The target is an anti-sigma factor antagonist from Streptomyces.

Target sequence: MTARQVGDAIVLALRGDLDLESIAPLAPAVGEAGRTVTGPVVVDLSGVDFADSTTVNVLLRARGELGARLRLAQPSAFVRRLFDVIGLEQALPVYETVEDALAVTGPAG

Starting minibinder sequence: PERIKRELRKLRERIIIESVRSLILFIMALLNVAREARDNMDPEIRREIEFLLEKLEKQYEKLEGEMDDFAKNYAKRLIRSIKKVLEESQ

Predicted structure:
């Protein structure tokens, strides 16, 4: 997982197989990002090869804490299929690109 | 441990699984509970997880013909993860 600041936003890039151990940094990183910037916290999903229920729960909790500031972007083929199978798109809207996620102005709530 | 037992009771109430989506969601929920129980795996909790795992595997076999390769591979990987939690807490 890597983090970079873009203006008043932070982008967190996830990579590889996400399980209990490898996802552990995400929740703290989202919390710190939310305190560090006033803009969106964007999670880049382009490198995600696998995710289990732990990853989904961390993302749902992060969405609950940050609301519309938490944005998901660039879903891999795996992520697209997973979210489709479990019907998660309504709870966790996903932008096609990180640039699209960063371009959305104003808080949605 | 009381929260874990409560979550296991909720899953037992959902044991009738009639769709691929419901099956995947059930497996995901059971894996969450198994991981939360990892450090407090008393025999009652362990037996309940094993019982639910057995039932979900039977439902997987009934639904396998409706599943594409993604759903099958994902379900199998999650089931393997549940079994690994049980083995590591032994």
């Amino acid at each position: 997982m890597t983090a970079r600041q873009v203006g008043d936003a932070i982008v967190l890039a996830l990579r590889g197989d996400l399980d209990l151990e490898s996802i552990a940094p995400l929740a703290p990183a989202v919390g710190e990002a939310g305190r560090t910037v006033t803009g969106p916290v964007v999670v880049d999903l382009s490198g995600v090869d696998f995710a289990d229920s732990t990853t989904v729960n961390v993302l749902l909790r992060a969405r609950g804490e940050l609301g519309a500031r938490l944005r998901l972007a660039q879903p891999s083929a795996f992520v697209r299929r997973l979210f489709d199978v479990i019907g998660l798109e309504q709870a966790l809207p996903v932008y096609e690109t990180v640039e699209d996620a960063l371009a959305v102005t104003g808080p949605a709530g | 441990p009381e929260r874990i037992k409560r979550e296991l009771r909720k899953l037992r109430e959902r044991i009738i699984i009639e769709s691929v989506r419901s099956l995947i969601l059930f497996i995901m929920a059971l894996l969450n509970v198994a991981r939360e129980a990892r450090d407090n795996m008393d025999p009652e909790i362990r037996r309940e997880i094993e019982f639910l795992l057995e039932k979900l595997e039977k439902q997987y076999e009934k639904l396998e013909g409706e599943m594409d390769d993604f759903a099958k591979n994902y379900a199998k990987r999650l089931i393997r993860s549940i079994k690994k939690v049980l083995e590591e807490s032994q």

All structures here are computed models, and the binding outcomes drawn from them are predictions, not measurements.

## Design 1: L78I

Binder Leu78 rests against target Asp52. What happens when L78I swaps in its isomer?

Prediction: The modelled interaction gets weaker, so the starting design remains the running best. Ile78 still touches Asp52, but binder Arg21 loses a hydrogen bond to the backbone of target Val85. The different branching may nudge the binder's position.

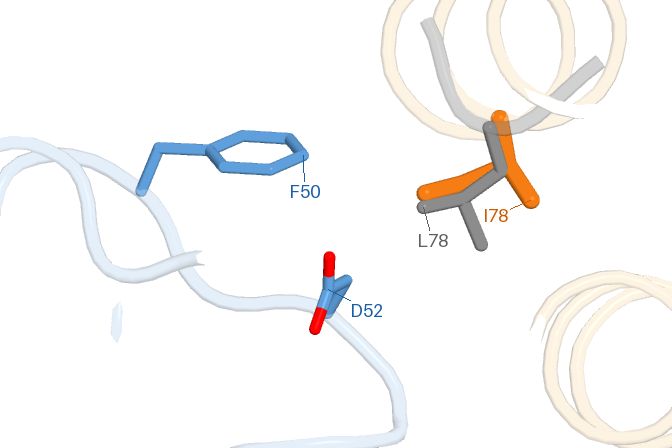
L78I near target Phe50 and Asp52, with the old side chain gray, the new one orange and target residues blue. Each close-up shows one of several predicted models, with close polar atoms joined by dashes; the description keeps to bonds found in a majority of the models.

## Design 2: R77E

Binder Arg77 forms a salt bridge with target Asp17 and lies against target Phe50. What does reversing its charge with R77E do?

Prediction: The design comes out far behind, with no reliable binding arrangement. Glutamate probably turns attraction to Asp17 into repulsion.

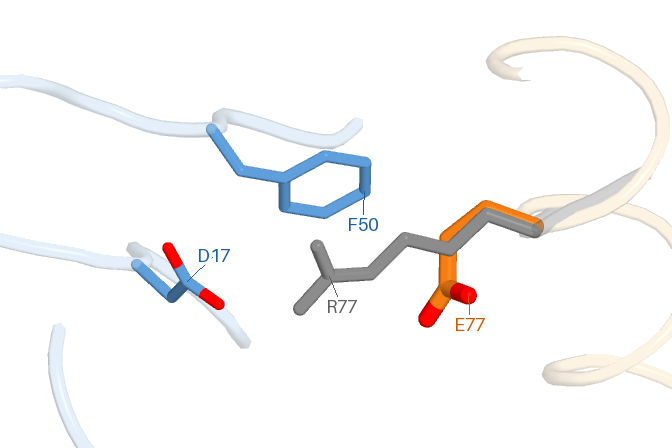
R77E overlaid on the running best, near target Asp17 and Phe50.

## Design 3: R77D

How does the shorter acid in R77D fare where binder Arg77 meets target Asp17 and Phe50?

Prediction: It is predicted to weaken binding sharply, leaving the binder's placement uncertain. Both acids behave alike, which points to charge, though lost packing against Phe50 may contribute.

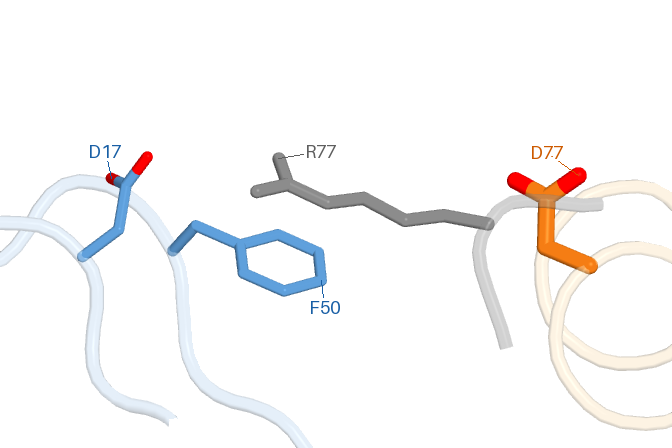
R77D beside target Asp17 and Phe50.

## Design 4: N32Y/F70E/R77H

Binder Asn32 hydrogen-bonds to target Ser53, binder Phe70 nestles among target Phe78, Arg81, Leu82 and Val85, and binder Arg77 pairs with target Asp17. What comes of N32Y/F70E/R77H?

Prediction: The modelled interaction gets much weaker, and no dependable complex emerges. A charge in a largely oily patch and a lost salt bridge are plausible causes, but the substitutions cannot be judged separately.

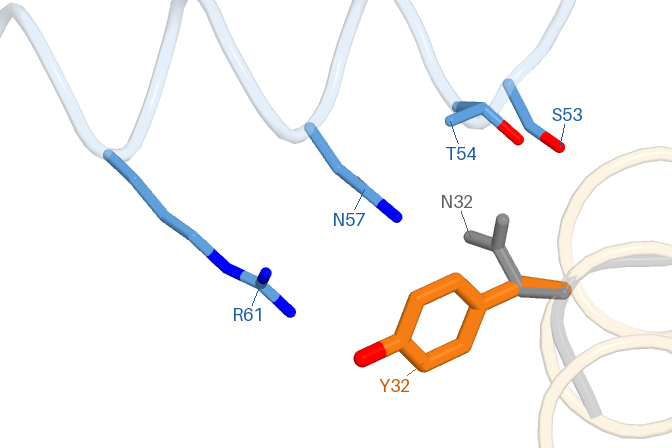
N32Y overlaid on the running best, near target Ser53, Thr54, Asn57 and Arg61.

## Design 5: F70P/Y74M/R77I

Binder Tyr74 touches target Phe50, Phe78 and Leu82 and hydrogen-bonds to the backbone of target Ala51. Its helix neighbors Phe70 and Arg77 reach the target around Phe78 and Asp17, respectively. How does F70P/Y74M/R77I fare?

Prediction: It falls far behind, without a trustworthy fit. Proline may distort the helix, while methionine and isoleucine cannot supply the old polar contacts.

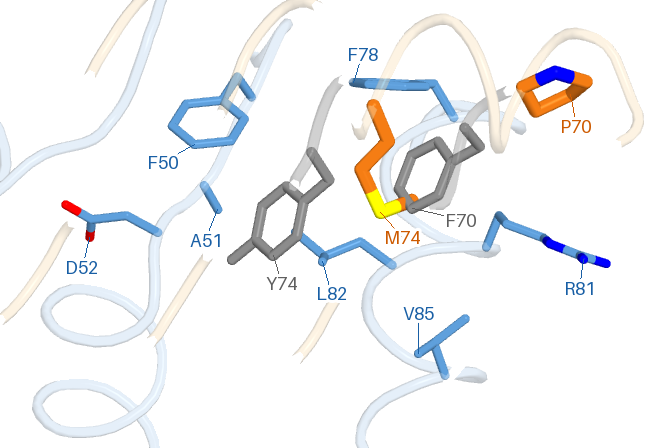
Y74M and F70P with target Phe50, Ala51, Asp52, Phe78, Arg81, Leu82 and Val85.

## Design 6: I24V

Binder Ile24 sits against target Val85 and Ile86. Does trimming a carbon with I24V matter?

Prediction: The substitution is predicted to be harmless, but brings no gain and is not kept. Val24 reaches the same residues, so a smaller hydrophobic side chain seems sufficient.

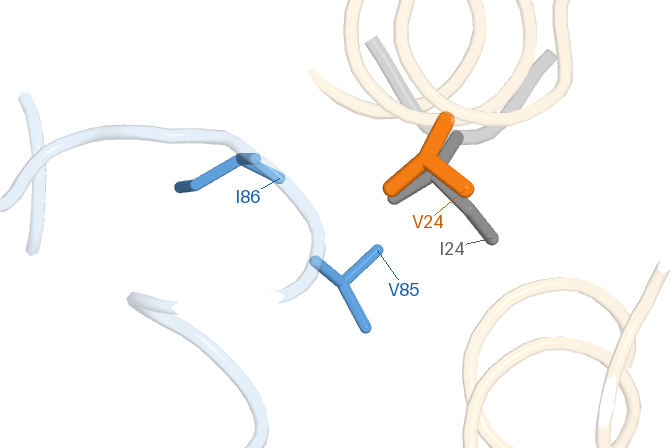
I24V beside target Val85 and Ile86.

## Design 7: R21H/F70A/R77H

Binder Arg21 hydrogen-bonds to the target backbone at Asp84 and Val85 and touches Ile86. What if R21H/F70A/R77H replaces it along with binder Phe70, on the target's oily patch, and binder Arg77, the partner of target Asp17?

Prediction: Together they are predicted to impair binding severely, and the binder finds no convincing position. Histidine is shorter than arginine and mostly neutral, and alanine has no ring, so several contacts probably suffer at once.

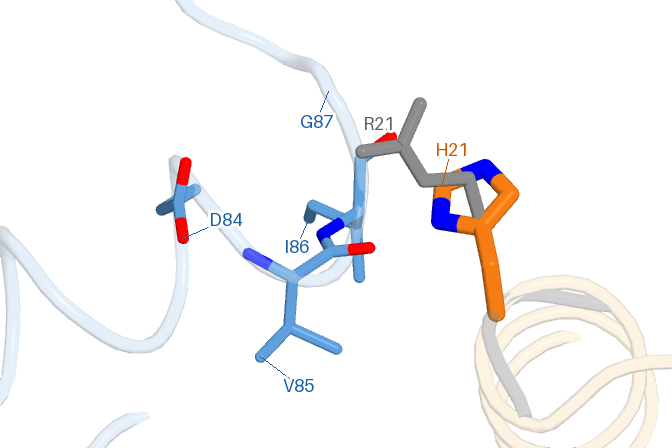
R21H overlaid on the running best, near target Asp84, Val85, Ile86 and Gly87.

## Design 8: M28T

Binder Met28 contacts target Ser53, Val56 and Ile86, and its backbone hydrogen-bonds to Ser53. What is the effect of M28T?

Prediction: The modelled interaction weakens greatly, and new contacts cannot be assigned. Short, polar threonine probably cannot fill methionine's space, and it is less suited to a helix.

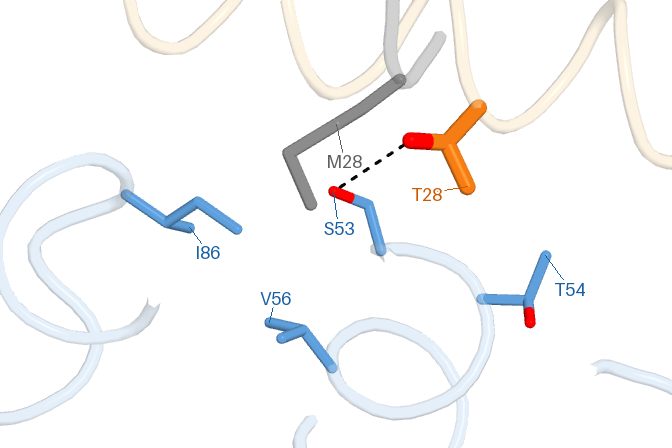
M28T among target Ser53, Thr54, Val56 and Ile86.

## Design 9: F70L

The ring of binder Phe70 meets target Phe78, Arg81, Leu82 and Val85. How does the aliphatic side chain of F70L compare?

Prediction: Leucine comes out far behind, with no clear docking geometry. Hydrophobicity alone seems insufficient, and the patch probably favors a broad, flat ring.

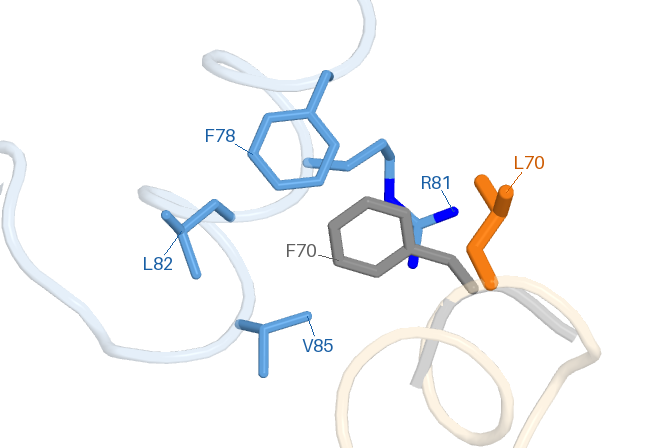
F70L overlaid on the running best, near target Phe78, Arg81, Leu82 and Val85.

## Design 10: R21T/R35P/L78R

Binder Arg35 touches target Leu20, forms a salt bridge with Asp52 and hydrogen-bonds to Thr54. Binder Leu78 also meets Asp52, while binder Arg21 holds the target backbone at Asp84 and Val85. What does R21T/R35P/L78R do?

Prediction: The combination is predicted to be very harmful and yields no reliable complex. Proline within a helix is one suspect, though shortening position 21 or crowding position 78 could also matter.

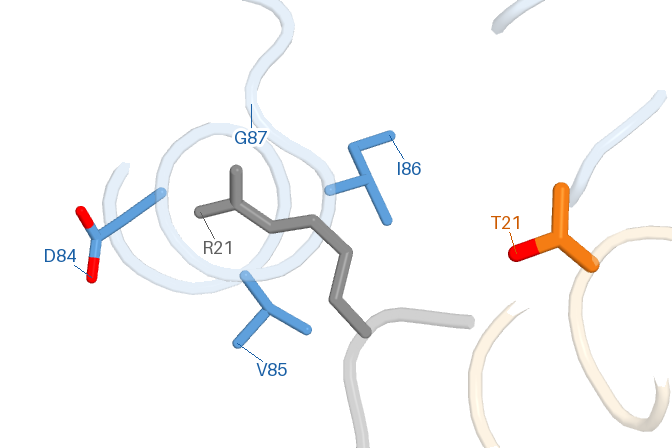
R21T overlaid on the running best, near target Asp84, Val85, Ile86 and Gly87.

## Design 11: Y74H

Binder Tyr74 lies among target Phe50, Phe78 and Leu82 and bonds to the backbone of Ala51. What follows from changing its ring with Y74H?

Prediction: Binding is predicted to weaken greatly, and the binder's location is unresolved. The smaller, more polar histidine probably covers the patch poorly and falls short of Ala51.

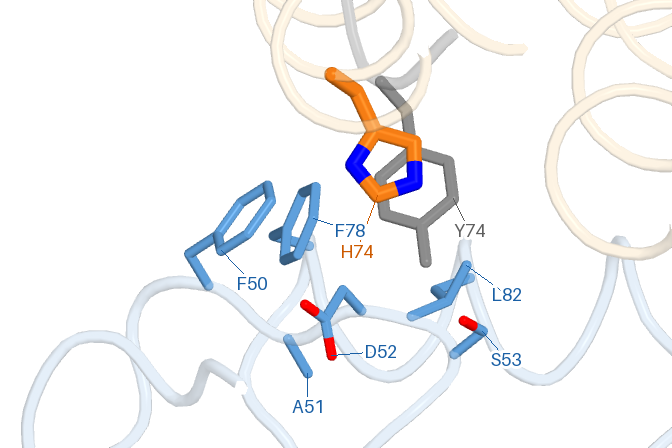
Y74H with target Phe50, Ala51, Asp52, Ser53, Phe78 and Leu82.

## Design 12: R35Y

The running best is still the starting design, whose Arg35 engages target Leu20, Asp52 and Thr54. What does trading charge for a ring with R35Y do?

Prediction: This design comes out far ahead and becomes the running best. Tyr35 gives up the Asp52 salt bridge and Thr54 hydrogen bond, and lies against Leu20 and Thr54. Their nonpolar surfaces may suit a ring better.

Elsewhere, binder Arg21 trades packing against target Ile86 for a hydrogen bond to its backbone. Binder Asn32 and Tyr74 gain contact with target Asn57 and Asp52, respectively, while binder Ile24 leaves target Val85.

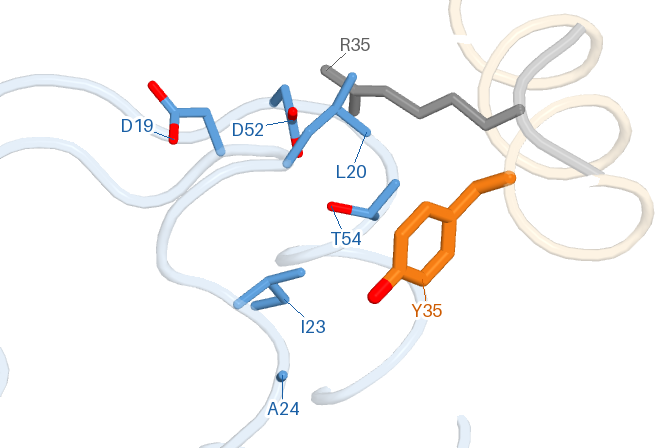
R35Y with target Asp19, Leu20, Ile23, Ala24, Asp52 and Thr54.

## Design 13: E18P/Y35H/Y74L

Binder Glu18 has no lasting target contact. Binder Tyr35 covers target Leu20 and Thr54, and binder Tyr74 meets target Phe50, Ala51, Asp52, Phe78 and Leu82. Where does E18P/Y35H/Y74L land?

Prediction: It lands far behind the running best. Pro18 stays off the target and His35 keeps the same partners, but Leu74 retains only Phe50 and Leu82. That loss is a plausible cause, although this design does not isolate it.

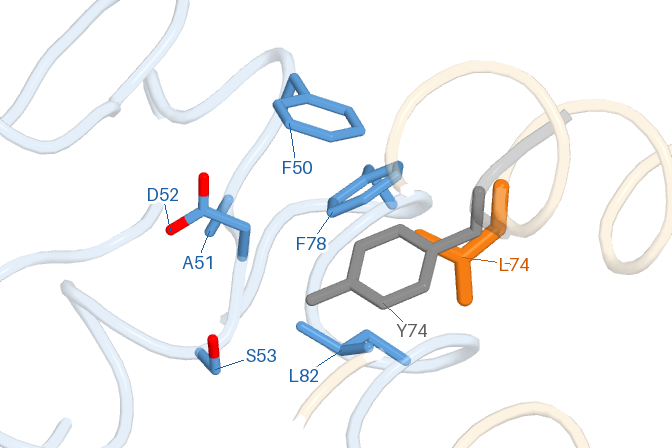
Y74L with target Phe50, Ala51, Asp52, Ser53, Phe78 and Leu82.

## Design 14: E18P

Binder Glu18 sits in a loop without a steady target partner. What does E18P do alone?

Prediction: The modelled interaction is essentially unchanged, and Glu18 stays. Proline makes no lasting contact either, suggesting that the previous setback came from position 35, position 74 or both.

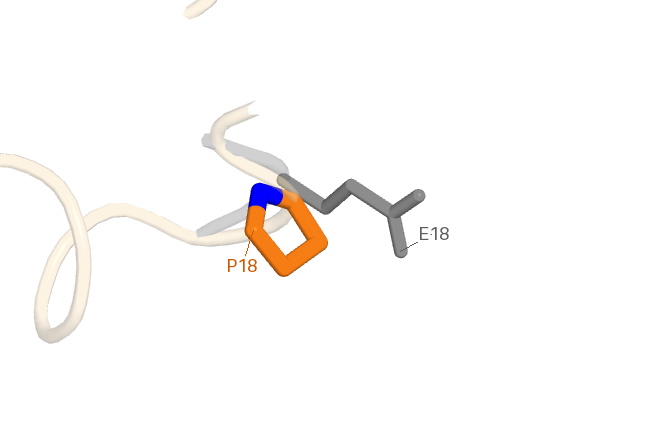
E18P, with no target residue close enough to draw.

## Design 15: Q59A

Gln59, on the binder's third helix, does not consistently touch the target. Does Q59A make a difference?

Prediction: The design comes out about level, and the substitution is not carried forward. Ala59 also lies outside the interface, which likely explains the tie.

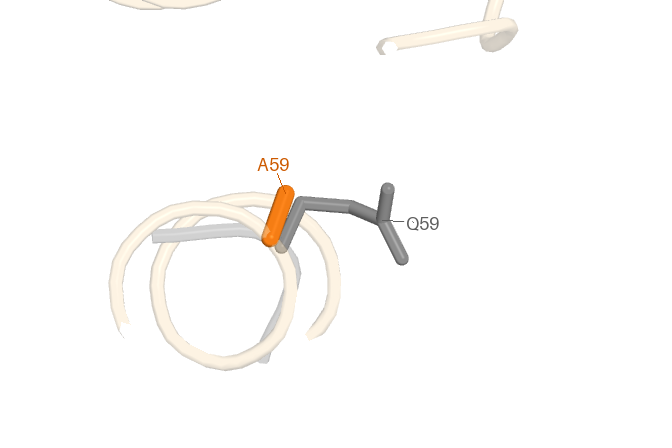
Q59A, with no target residue near enough to show.

## Design 16: E13G/E36A/D68F

In the running best, binder Glu36 and Asp68 form salt bridges with target Arg61 and Arg81, respectively, while binder Glu13 has no regular partner. What happens when E13G/E36A/D68F removes these acids?

Prediction: The set is predicted to improve binding and joins R35Y in the new running best. None of the new residues steadily touches the target. However, binder Val20 gains contact with target Val85, and binder Ile24 with target Leu82 and Val85, while binder Asn32 loses some contacts around target Ser53, Thr54 and Asn57.

A shift toward hydrophobic packing may outweigh the lost salt bridges, but the contacts do not reveal which substitution is responsible.

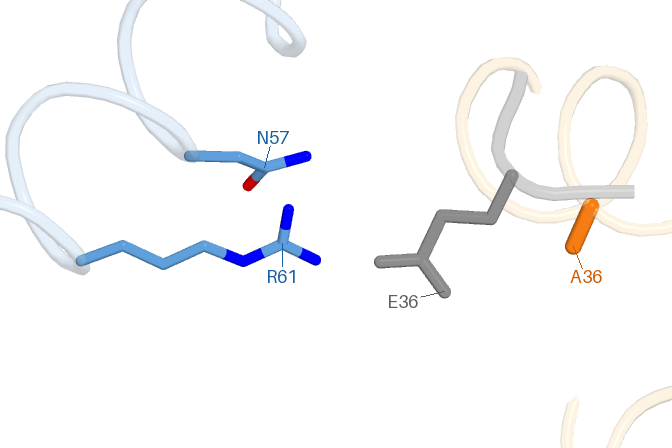
E36A near target Asn57 and Arg61.

## Design 17: Y74L

Binder Tyr74 still touches target Phe50, Phe78 and Leu82 and bonds to the backbone of Ala51. How does Y74L fare by itself?

Prediction: The modelled interaction gets much weaker, so Tyr74 stays. Leu74 keeps Phe78 and Leu82 but loses Phe50 and the hydrogen bond, and binder Val20, Ile24 and Met28 each lose some packing. Taken with Y74H, this suggests the site favors tyrosine's combination of a large ring and a hydroxyl.

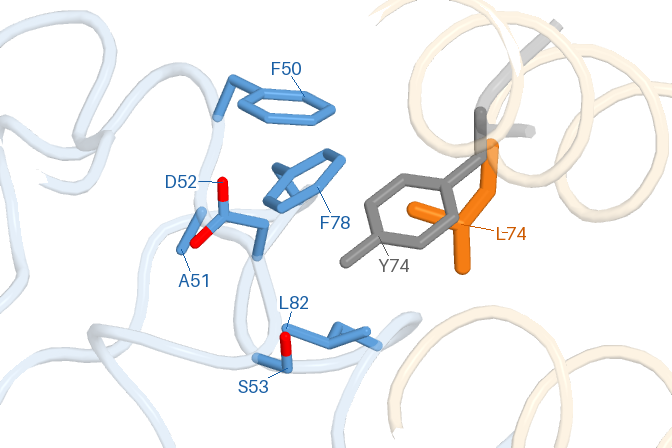
Y74L amid target Phe50, Ala51, Asp52, Ser53, Phe78 and Leu82.

## What this target wants

The best design overall is design 16, which carries E13G/R35Y/E36A/D68F and comes out far ahead of the start in the prediction.

Final sequence: PERIKRELRKLRGRIIIESVRSLILFIMALLNVAYAARDNMDPEIRREIEFLLEKLEKQYEKLEGEMFDFAKNYAKRLIRSIKKVLEESQ

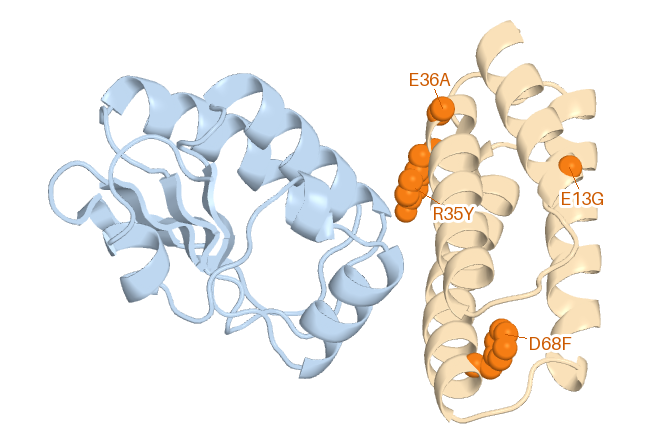
The final complex, with the target pale blue, the binder pale orange and the side chains changed by E13G/R35Y/E36A/D68F as orange spheres.

The predictions favor aromatic side chains on the target's hydrophobic surfaces: binder Phe70 against target Phe78, Arg81 and Leu82, binder Tyr74 reaching target Phe50 and the Ala51 backbone, and binder Tyr35 over target Leu20 and Thr54. They also favor a positive charge at binder position 77, opposite target Asp17, a long hydrophobic side chain at 28, and leucine over isoleucine at 78. Binder position 24 accepts isoleucine or valine, and 18 and 59 tolerate the substitutions tried.

The changes to avoid in the binder, by these predictions, are acids at 77, threonine at 28, and smaller or nonaromatic replacements at 70 and 74. Prolines in the contacting helices are suspect, though tried only in combinations. Salt bridges need judging individually: the one to target Asp17 appears worth keeping, while those to target Asp52, Arg61 and Arg81 are given up in designs with stronger predicted binding.